# Reading the interface of a minibinder for ribosomal protein uL6

The target is large ribosomal subunit protein uL6 from Lentisphaerota: MSRMGKKPITLEAGVKLEISGQDVSVTGPKGTLKYQLPEGITLKQDAAVLHVLREREDDKELKMKHGLVRSLLNAMIVGTSKGFKQELELSGVGYRVQLAGQKLSLSLGFSNTIEYTVPDGVKVTVPDQTHITLESIDKQLVGQVAATIRRFRVPDAYHGKGVRYVGEQITLKEGKKVGA

The starting design is a 65-residue minibinder: DFAIREINAVLLEAIRAVEQPDFSVEDAREFIRKWRELIRRYPGGNPDMLRELIDLFEEFVRDRQ

Predicted complex (target, then binder):
Amino acid sequence: MSRMGKKPITLEAGVKLEISGQDVSVTGPKGTLKYQLPEGITLKQDAAVLHVLREREDDKELKMKHGLVRSLLNAMIVGTSKGFKQELELSGVGYRVQLAGQKLSLSLGFSNTIEYTVPDGVKVTVPDQTHITLESIDKQLVGQVAATIRRFRVPDAYHGKGVRYVGEQITLKEGKKVGA
Amino acid sequence: DFAIREINAVLLEAIRAVEQPDFSVEDAREFIRKWRELIRRYPGGNPDMLRELIDLFEEFVRDRQ
Repeated sequence: MSRMGKKPITLEAGVKLEISGQDVSVTGPKGTLKYQLPEGITLKQDAAVLHVLREREDDKELKMKHGLVRSLLNAMIVGTSKGFKQELELSGVGYRVQLAGQKLSLSLGFSNTIEYTVPDGVKVTVPDQTHITLESIDKQLVGQVAATIRRFRVPDAYHGKGVRYVGEQITLKEGKKVGA
Repeated sequence: DFAIREINAVLLEAIRAVEQPDFSVEDAREFIRKWRELIRRYPGGNPDMLRELIDLFEEFVRDRQ
């Protein structure tokens, strides 16, 4: 999603929308989700492209509602089609991860390697030695697994070394750690 | 500690709040604060979606100050 707010939503293959007035049903390979659109927001589907429209372009509260509805619909489309994905990256010299089956072996600057077995409900890949990709139709499970892995080495405040979510903002401090 | 179901509930809560005629800059700031806390506490959700919403609500706040 872009801050521009005008980007249309692309339907994934196998995702079908049924729109009846303000009632929307999103059906995909992973299941069906339903939602009732609020006043002032409508949908227009043009082939595989979904446009979320607002009644008045100059209404700032409607602009916020429009953005919220777009976010919710996009989450419904992704959830019913691809499921959910979380990406982690290791930051720090010598920090590495390896994958064997469902078992991750993480070198995070401790004296020992950390071993973690990813639950069978989560598809794990390691595209390179510093990135981990987690995918599942179970939104709750993928988030739990990602959070567990991040906790093995939470990024430090001075150089951001550790396990972070891809795109996570880390506020860095100057010089020495000052107790937080 | 997954935030995904909570994120959908938070989106629905925000939609209802914005529909109120007395929705204020202070209300928007409270949602921004809540969403930043969700990203921090439950990073296993879809943080890019919440970051986009934070940007949108921050725009609203800037326009009304």

The site centres on a target helix, where the hydrophobic Met64, Leu68, Val69 and Leu72 lie beside the charged Lys60, Lys63 and Lys65. The binder meets it mainly with its first and third helices. All structures and effects on binding here are computed, not measured.

Each round compares a variant with the parent, the best design so far. Edits always refer to the binder.

## Round 1: M49R and E52K

How do M49R and E52K change binding to the target?

Prediction: They erode it.

In the parent's third helix, Met49 rests against target Ser71, while Glu52 has no steady partner. The variant cannot be placed reliably, so its contacts are unknown, but extra positive charge may be unwelcome near a lysine-rich site. The parent stays.

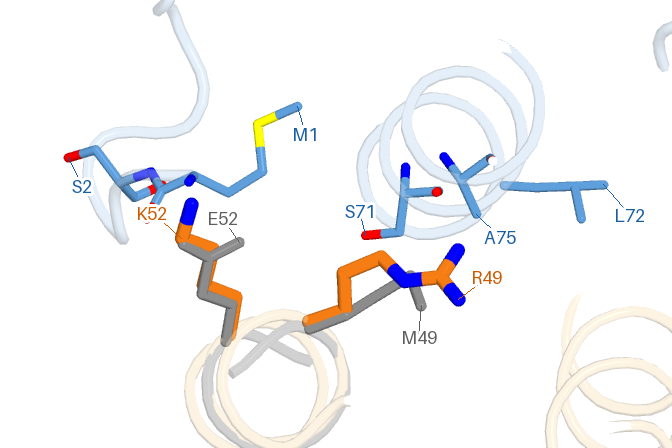
M49R and E52K laid onto the parent's pose near target Ser71, Leu72 and Ala75, with old side chains gray, new ones orange and target residues blue. Only one of the repeated predictions is pictured each time, with dashes for its possible hydrogen bonds; the discussion ignores those that don't recur across predictions.

## Round 2: L53F and E59W

What is your verdict on L53F with E59W: tighter, looser or the same binding?

Prediction: Much looser.

The parent's Leu53 sits against target Leu68 and Ser71, and its Glu59 forms a salt bridge with target Lys63. Phenylalanine may crowd the first spot, and tryptophan cannot supply the charge for the second. No dependable pose emerges, and both third-helix edits are dropped.

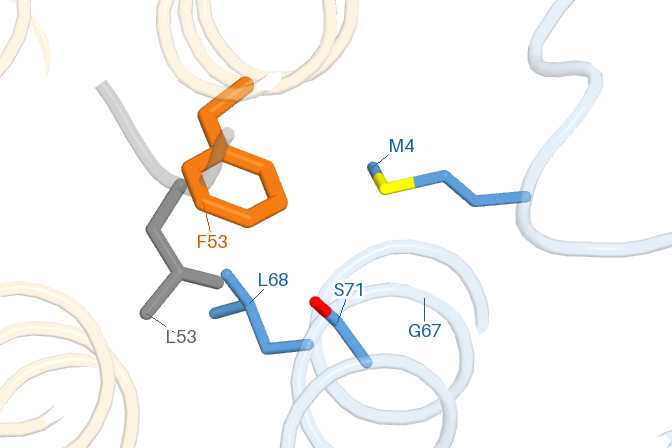
L53F beside target Met4, Gly67, Leu68 and Ser71.

## Round 3: F2D, I15M, V18Y and F60M

Do F2D, I15M, V18Y and F60M make a better, worse or equivalent binder?

Prediction: A worse binder.

Binder Phe2 has no lasting contact, but Ile15 meets target Leu68 and Val69, and binder Val18 and Phe60 both meet target Met64. Reshaping these hydrophobic side chains together plausibly spoils the fit, though the variant's placement is uncertain. The parent stands.

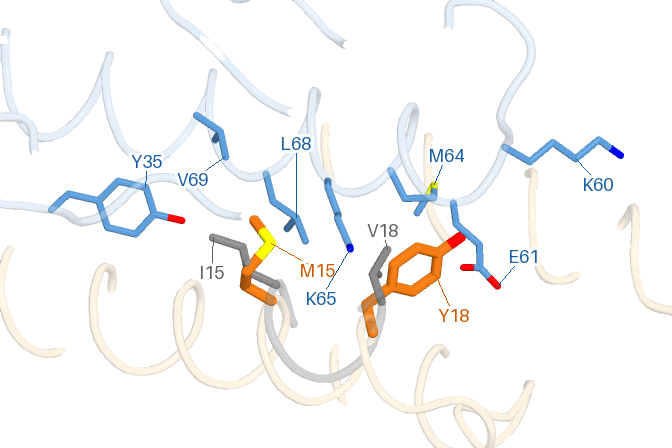
I15M and V18Y near target Met64, Lys65, Leu68 and Val69.

## Round 4: D1A, F2L, F23Y and G44S

What do D1A, F2L, F23Y and G44S do to binding?

Prediction: They weaken it.

Of these binder positions, only Phe23, in a loop, steadily touches the target, at Met64. Tyrosine's hydroxyl may suit that greasy neighbour poorly, but without a reliable pose the cause stays open. None is kept.

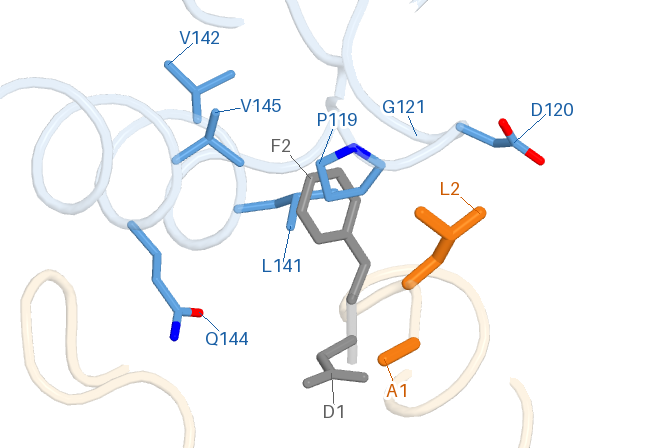
F2L and D1A with target Pro119, Asp120, Gly121 and Leu141.

## Round 5: F23G and L53Y

Is binding tighter, looser or the same with F23G and L53Y?

Prediction: Far looser.

Glycine removes the loop's ring from beside target Met64, while tyrosine adds a ring where leucine meets target Leu68 and Ser71. Lost contact and crowding could both contribute, though no clear pose is available to show either. The parent remains.

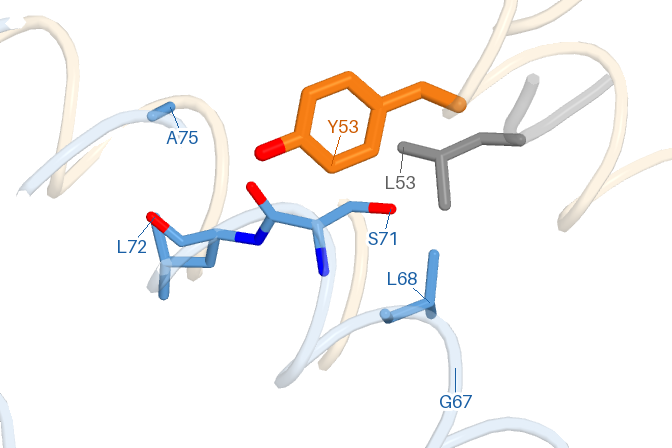
L53Y beside target Gly67, Leu68, Ser71 and Leu72.

## Round 6: L11V and P43I

How would you rate L11V with P43I: better, worse or equivalent?

Prediction: Worse.

Binder Leu11 reaches target Leu72 from the first helix, and valine may fall short. Binder Pro43 has no steady contact but could shape its loop. The variant's position is unresolved, and both edits are set aside.

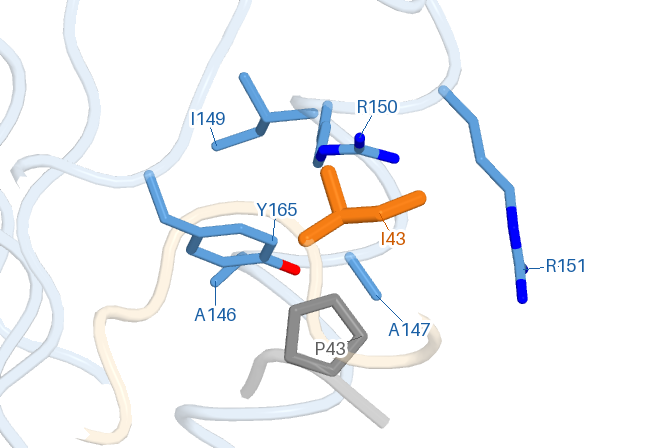
P43I laid onto the parent's pose, with target Ile149, Arg150 and Tyr165.

## Round 7: F2S, I15V, E19D and L56E

How does binding respond to F2S, I15V, E19D and L56E?

Prediction: It falls sharply.

I15V shortens the side chain facing target Leu68 and Val69, and E19D shortens the acid paired with target Lys65. L56E puts a charge where leucine lies against target Lys63 and Met64. Any of these could hurt, and no trustworthy pose separates them. The parent is retained.

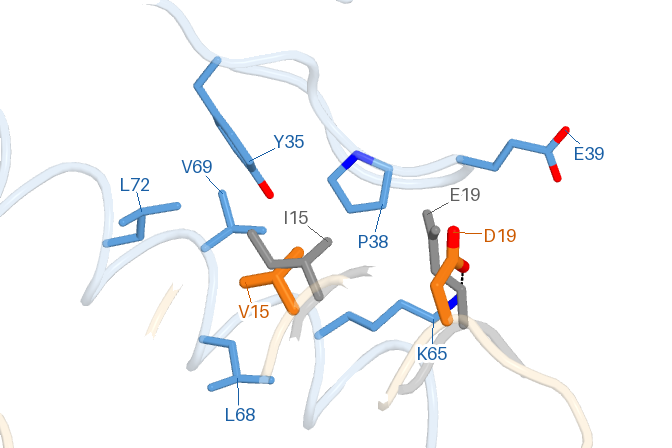
I15V and E19D near target Lys65, Leu68 and Val69.

## Round 8: G45Y and D55E

Tighter, looser or the same: where do G45Y and D55E leave binding?

Prediction: Tighter.

Binder Gly45 has no steady contact, whereas Tyr45 grazes target Ala75 and Val78 from the loop. Position 55, in the third helix, finds no lasting partner before or after. The ring may help by covering hydrophobic surface, but the pose also shifts, so the cause is uncertain. Both edits enter the parent.

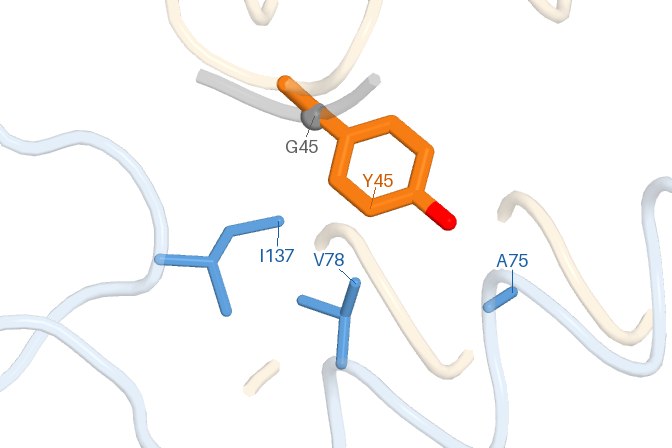
G45Y near target Ala75, Val78 and Ile137, with the old binder laid onto the new pose.

## Round 9: E19Y and L53Y

Is the binder better, worse or equivalent with E19Y and L53Y?

Prediction: Far worse.

E19Y removes the charge that pairs with target Lys65, and L53Y again enlarges the side chain facing target Leu68 and Ser71. No convincing pose results. Crowding at position 53 would fit rounds 2 and 5 too, although each includes another edit. Neither is carried forward.

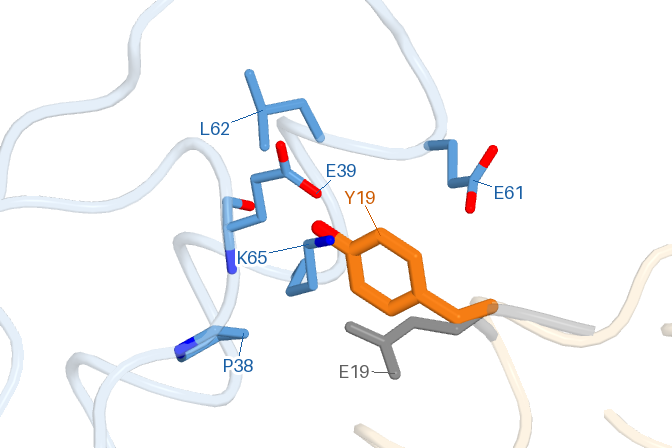
E19Y laid onto the parent's pose near target Pro38, Glu61 and Lys65.

## Round 10: F2Y and L12A

What happens to binding with F2Y and L12A?

Prediction: It weakens.

In the first helix, Leu12 nestles against target Tyr35 and Leu72. Alanine loses both, a likely cost, while position 2 stays without a steady partner. The pose shifts and binder Leu53 gains target Gly67, apparently too little to compensate. The parent stays.

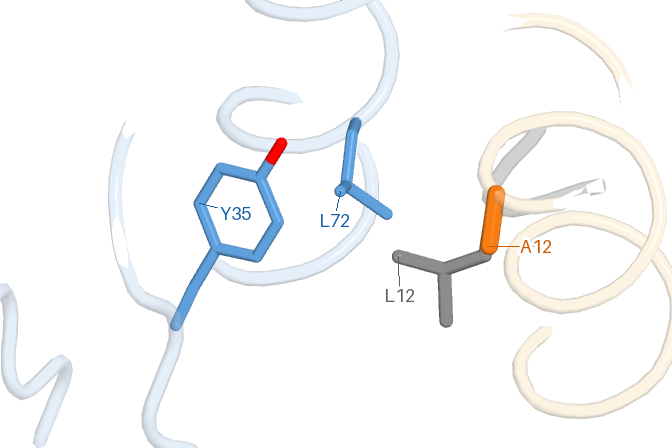
L12A beside target Tyr35 and Leu72.

## Round 11: F2S, Y45F, N46F and L56I

Do F2S, Y45F, N46F and L56I give tighter, looser or the same binding?

Prediction: Tighter.

In the binder's loop, Asn46 has no steady contact, but Phe46 lies against target Ala75, Val78 and Ile137. Binder Phe45 loses tyrosine's light touch, Ser2 stays unengaged, and Ile56 keeps leucine's partners. Covering that hydrophobic patch may outweigh a lost salt bridge between binder Glu52 and target Arg70, though no edit is isolated. All four are carried forward.

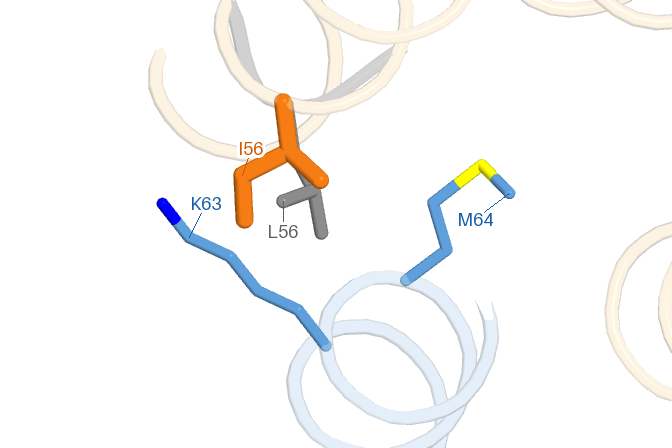
L56I beside target Lys63 and Met64, with the old binder laid onto the new pose.

## Round 12: L53G and F60K

Better, worse or equivalent: what binder comes of L53G and F60K?

Prediction: A far worse one.

Binder Leu53 fits against target Gly67 and Leu68, whereas glycine only brushes target Ser71, probably leaving a gap and loosening its own helix. The binder's new Lys60 still meets target Met64 but brings a charge. Binder Glu52 regains its bridge to target Arg70, while binder Phe46 loses target Ala75. The parent stands.

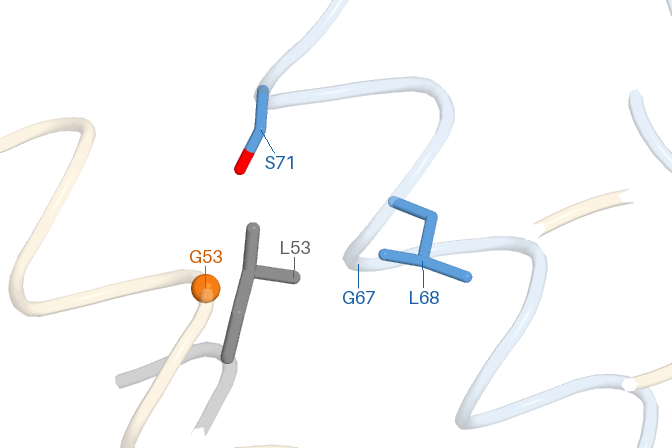
L53G beside target Gly67, Leu68 and Ser71.

## Round 13: N8R and I56L

How do N8R and I56L alter binding?

Prediction: They boost it.

In the first helix, Asn8 touches only target Leu72, while Arg8 also reaches target Leu33, Ala75 and Met76. Arginine's long carbon stem plausibly suits this hydrophobic surface. Restoring binder Leu56 keeps the contacts with target Lys63 and Met64, and may also contribute. Both join the parent.

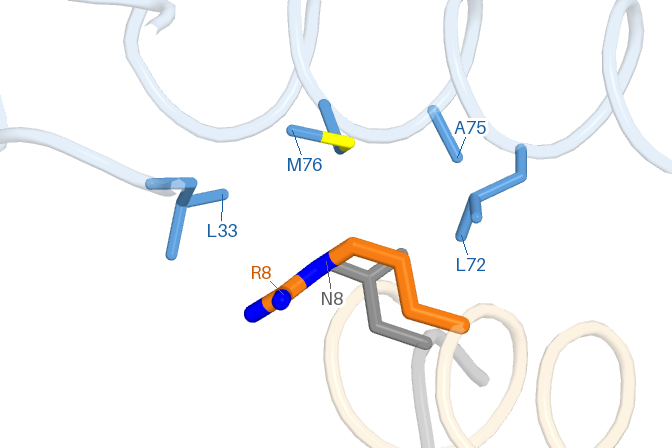
N8R among target Leu33, Leu72, Ala75 and Met76.

## Round 14: R8M and W35F

What is your call on R8M with W35F: tighter, looser or the same?

Prediction: About the same.

Binder Met8 keeps all of arginine's partners, suggesting that reach matters more than charge here. In the second helix, Phe35 only skims target Leu68, which tryptophan contacts more fully. Small contact changes around binder Ile15 and Val18 bring no clear net effect, and the parent is retained.

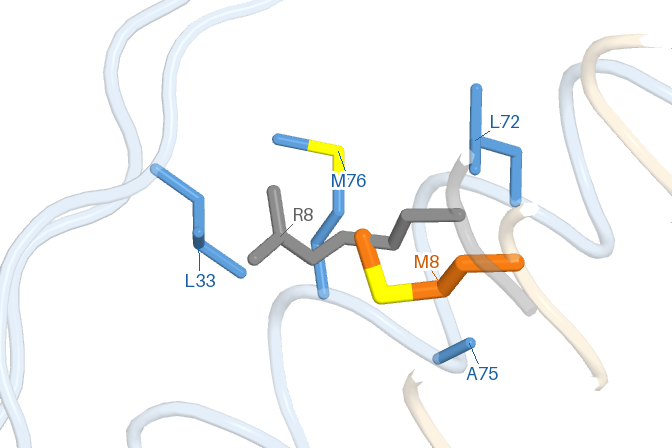
R8M among target Leu33, Leu72, Ala75 and Met76.

## Round 15: L56M and F60S

Do L56M and F60S yield a better, worse or equivalent binder?

Prediction: Roughly equivalent.

Both third-helix positions still touch target Met64, although binder Met56 loses target Lys63 and binder Phe23 slips off target Met64. A ring at position 60 therefore seems dispensable, at least in this pairing. The parent is unchanged.

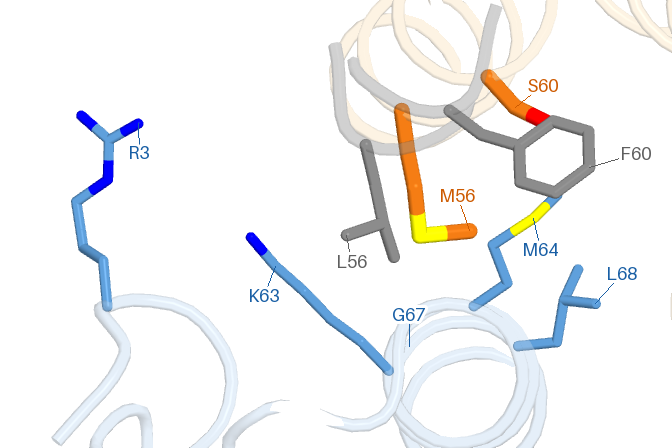
L56M and F60S near target Lys63, Met64 and Leu68.

## Round 16: A14M, V18H, P43H and F57Y

What effect do A14M, V18H, P43H and F57Y have on binding?

Prediction: They erode it severely.

Binder Met14 and Tyr57 keep their predecessors' contacts, including target Leu68, and position 43 stays unengaged. Binder His18 trades target Leu68 for Met64 and a hydrogen bond to target Glu61. Meanwhile, binder Glu19 loses its salt bridge to target Lys65, and binder Phe23 loses target Met64. Added bulk and polarity may disturb the central fit. All four are dropped.

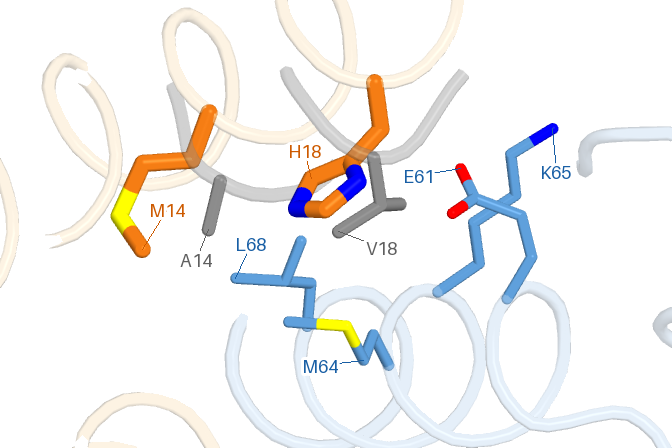
V18H and A14M near target Glu61, Met64, Lys65 and Leu68.

## What this target wants from a binder

The best design is the round 13 variant, predicted to bind far better than the start. It carries F2S, N8R, G45F, N46F and D55E.

Its sequence is: DSAIREIRAVLLEAIRAVEQPDFSVEDAREFIRKWRELIRRYPGFFPDMLRELIELFEEFVRDRQ

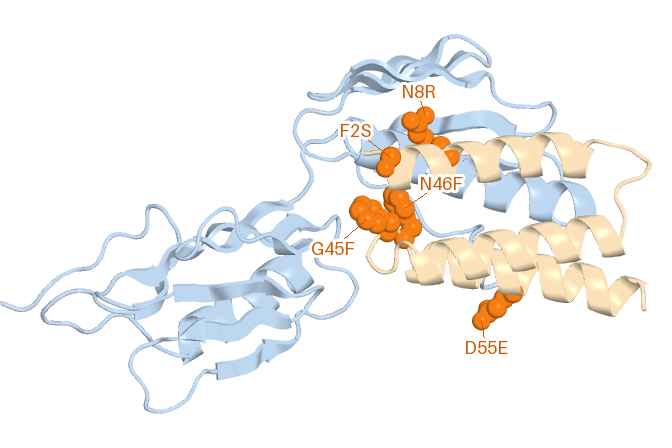
The final complex, with the target pale blue, the binder pale orange and side chains that differ from the start as orange spheres.

The predictions favor a close hydrophobic fit around target Met64, Leu68 and Leu72, supplied by binder Leu11, Leu12, Ile15, Val18, Leu53 and Phe57. At the edge, the best design keeps binder Glu19 and Asp63 paired with target Lys65 and Lys60, respectively.

They also favor extending that surface, with a long side chain at binder position 8 reaching target Leu33 and Met76, and phenylalanine at 46 covering target Ala75, Val78 and Ile137. Binder position 56 appears to accept leucine, isoleucine or methionine, and 60 can tolerate serine.

Because every round combines edits, these preferences are inferences. With that caution, the predictions favor avoiding rings or glycine at binder position 53, shorter side chains at 11, 12 and 15, bulky polar ones at 18, an acid at 56, and the loss of Glu19.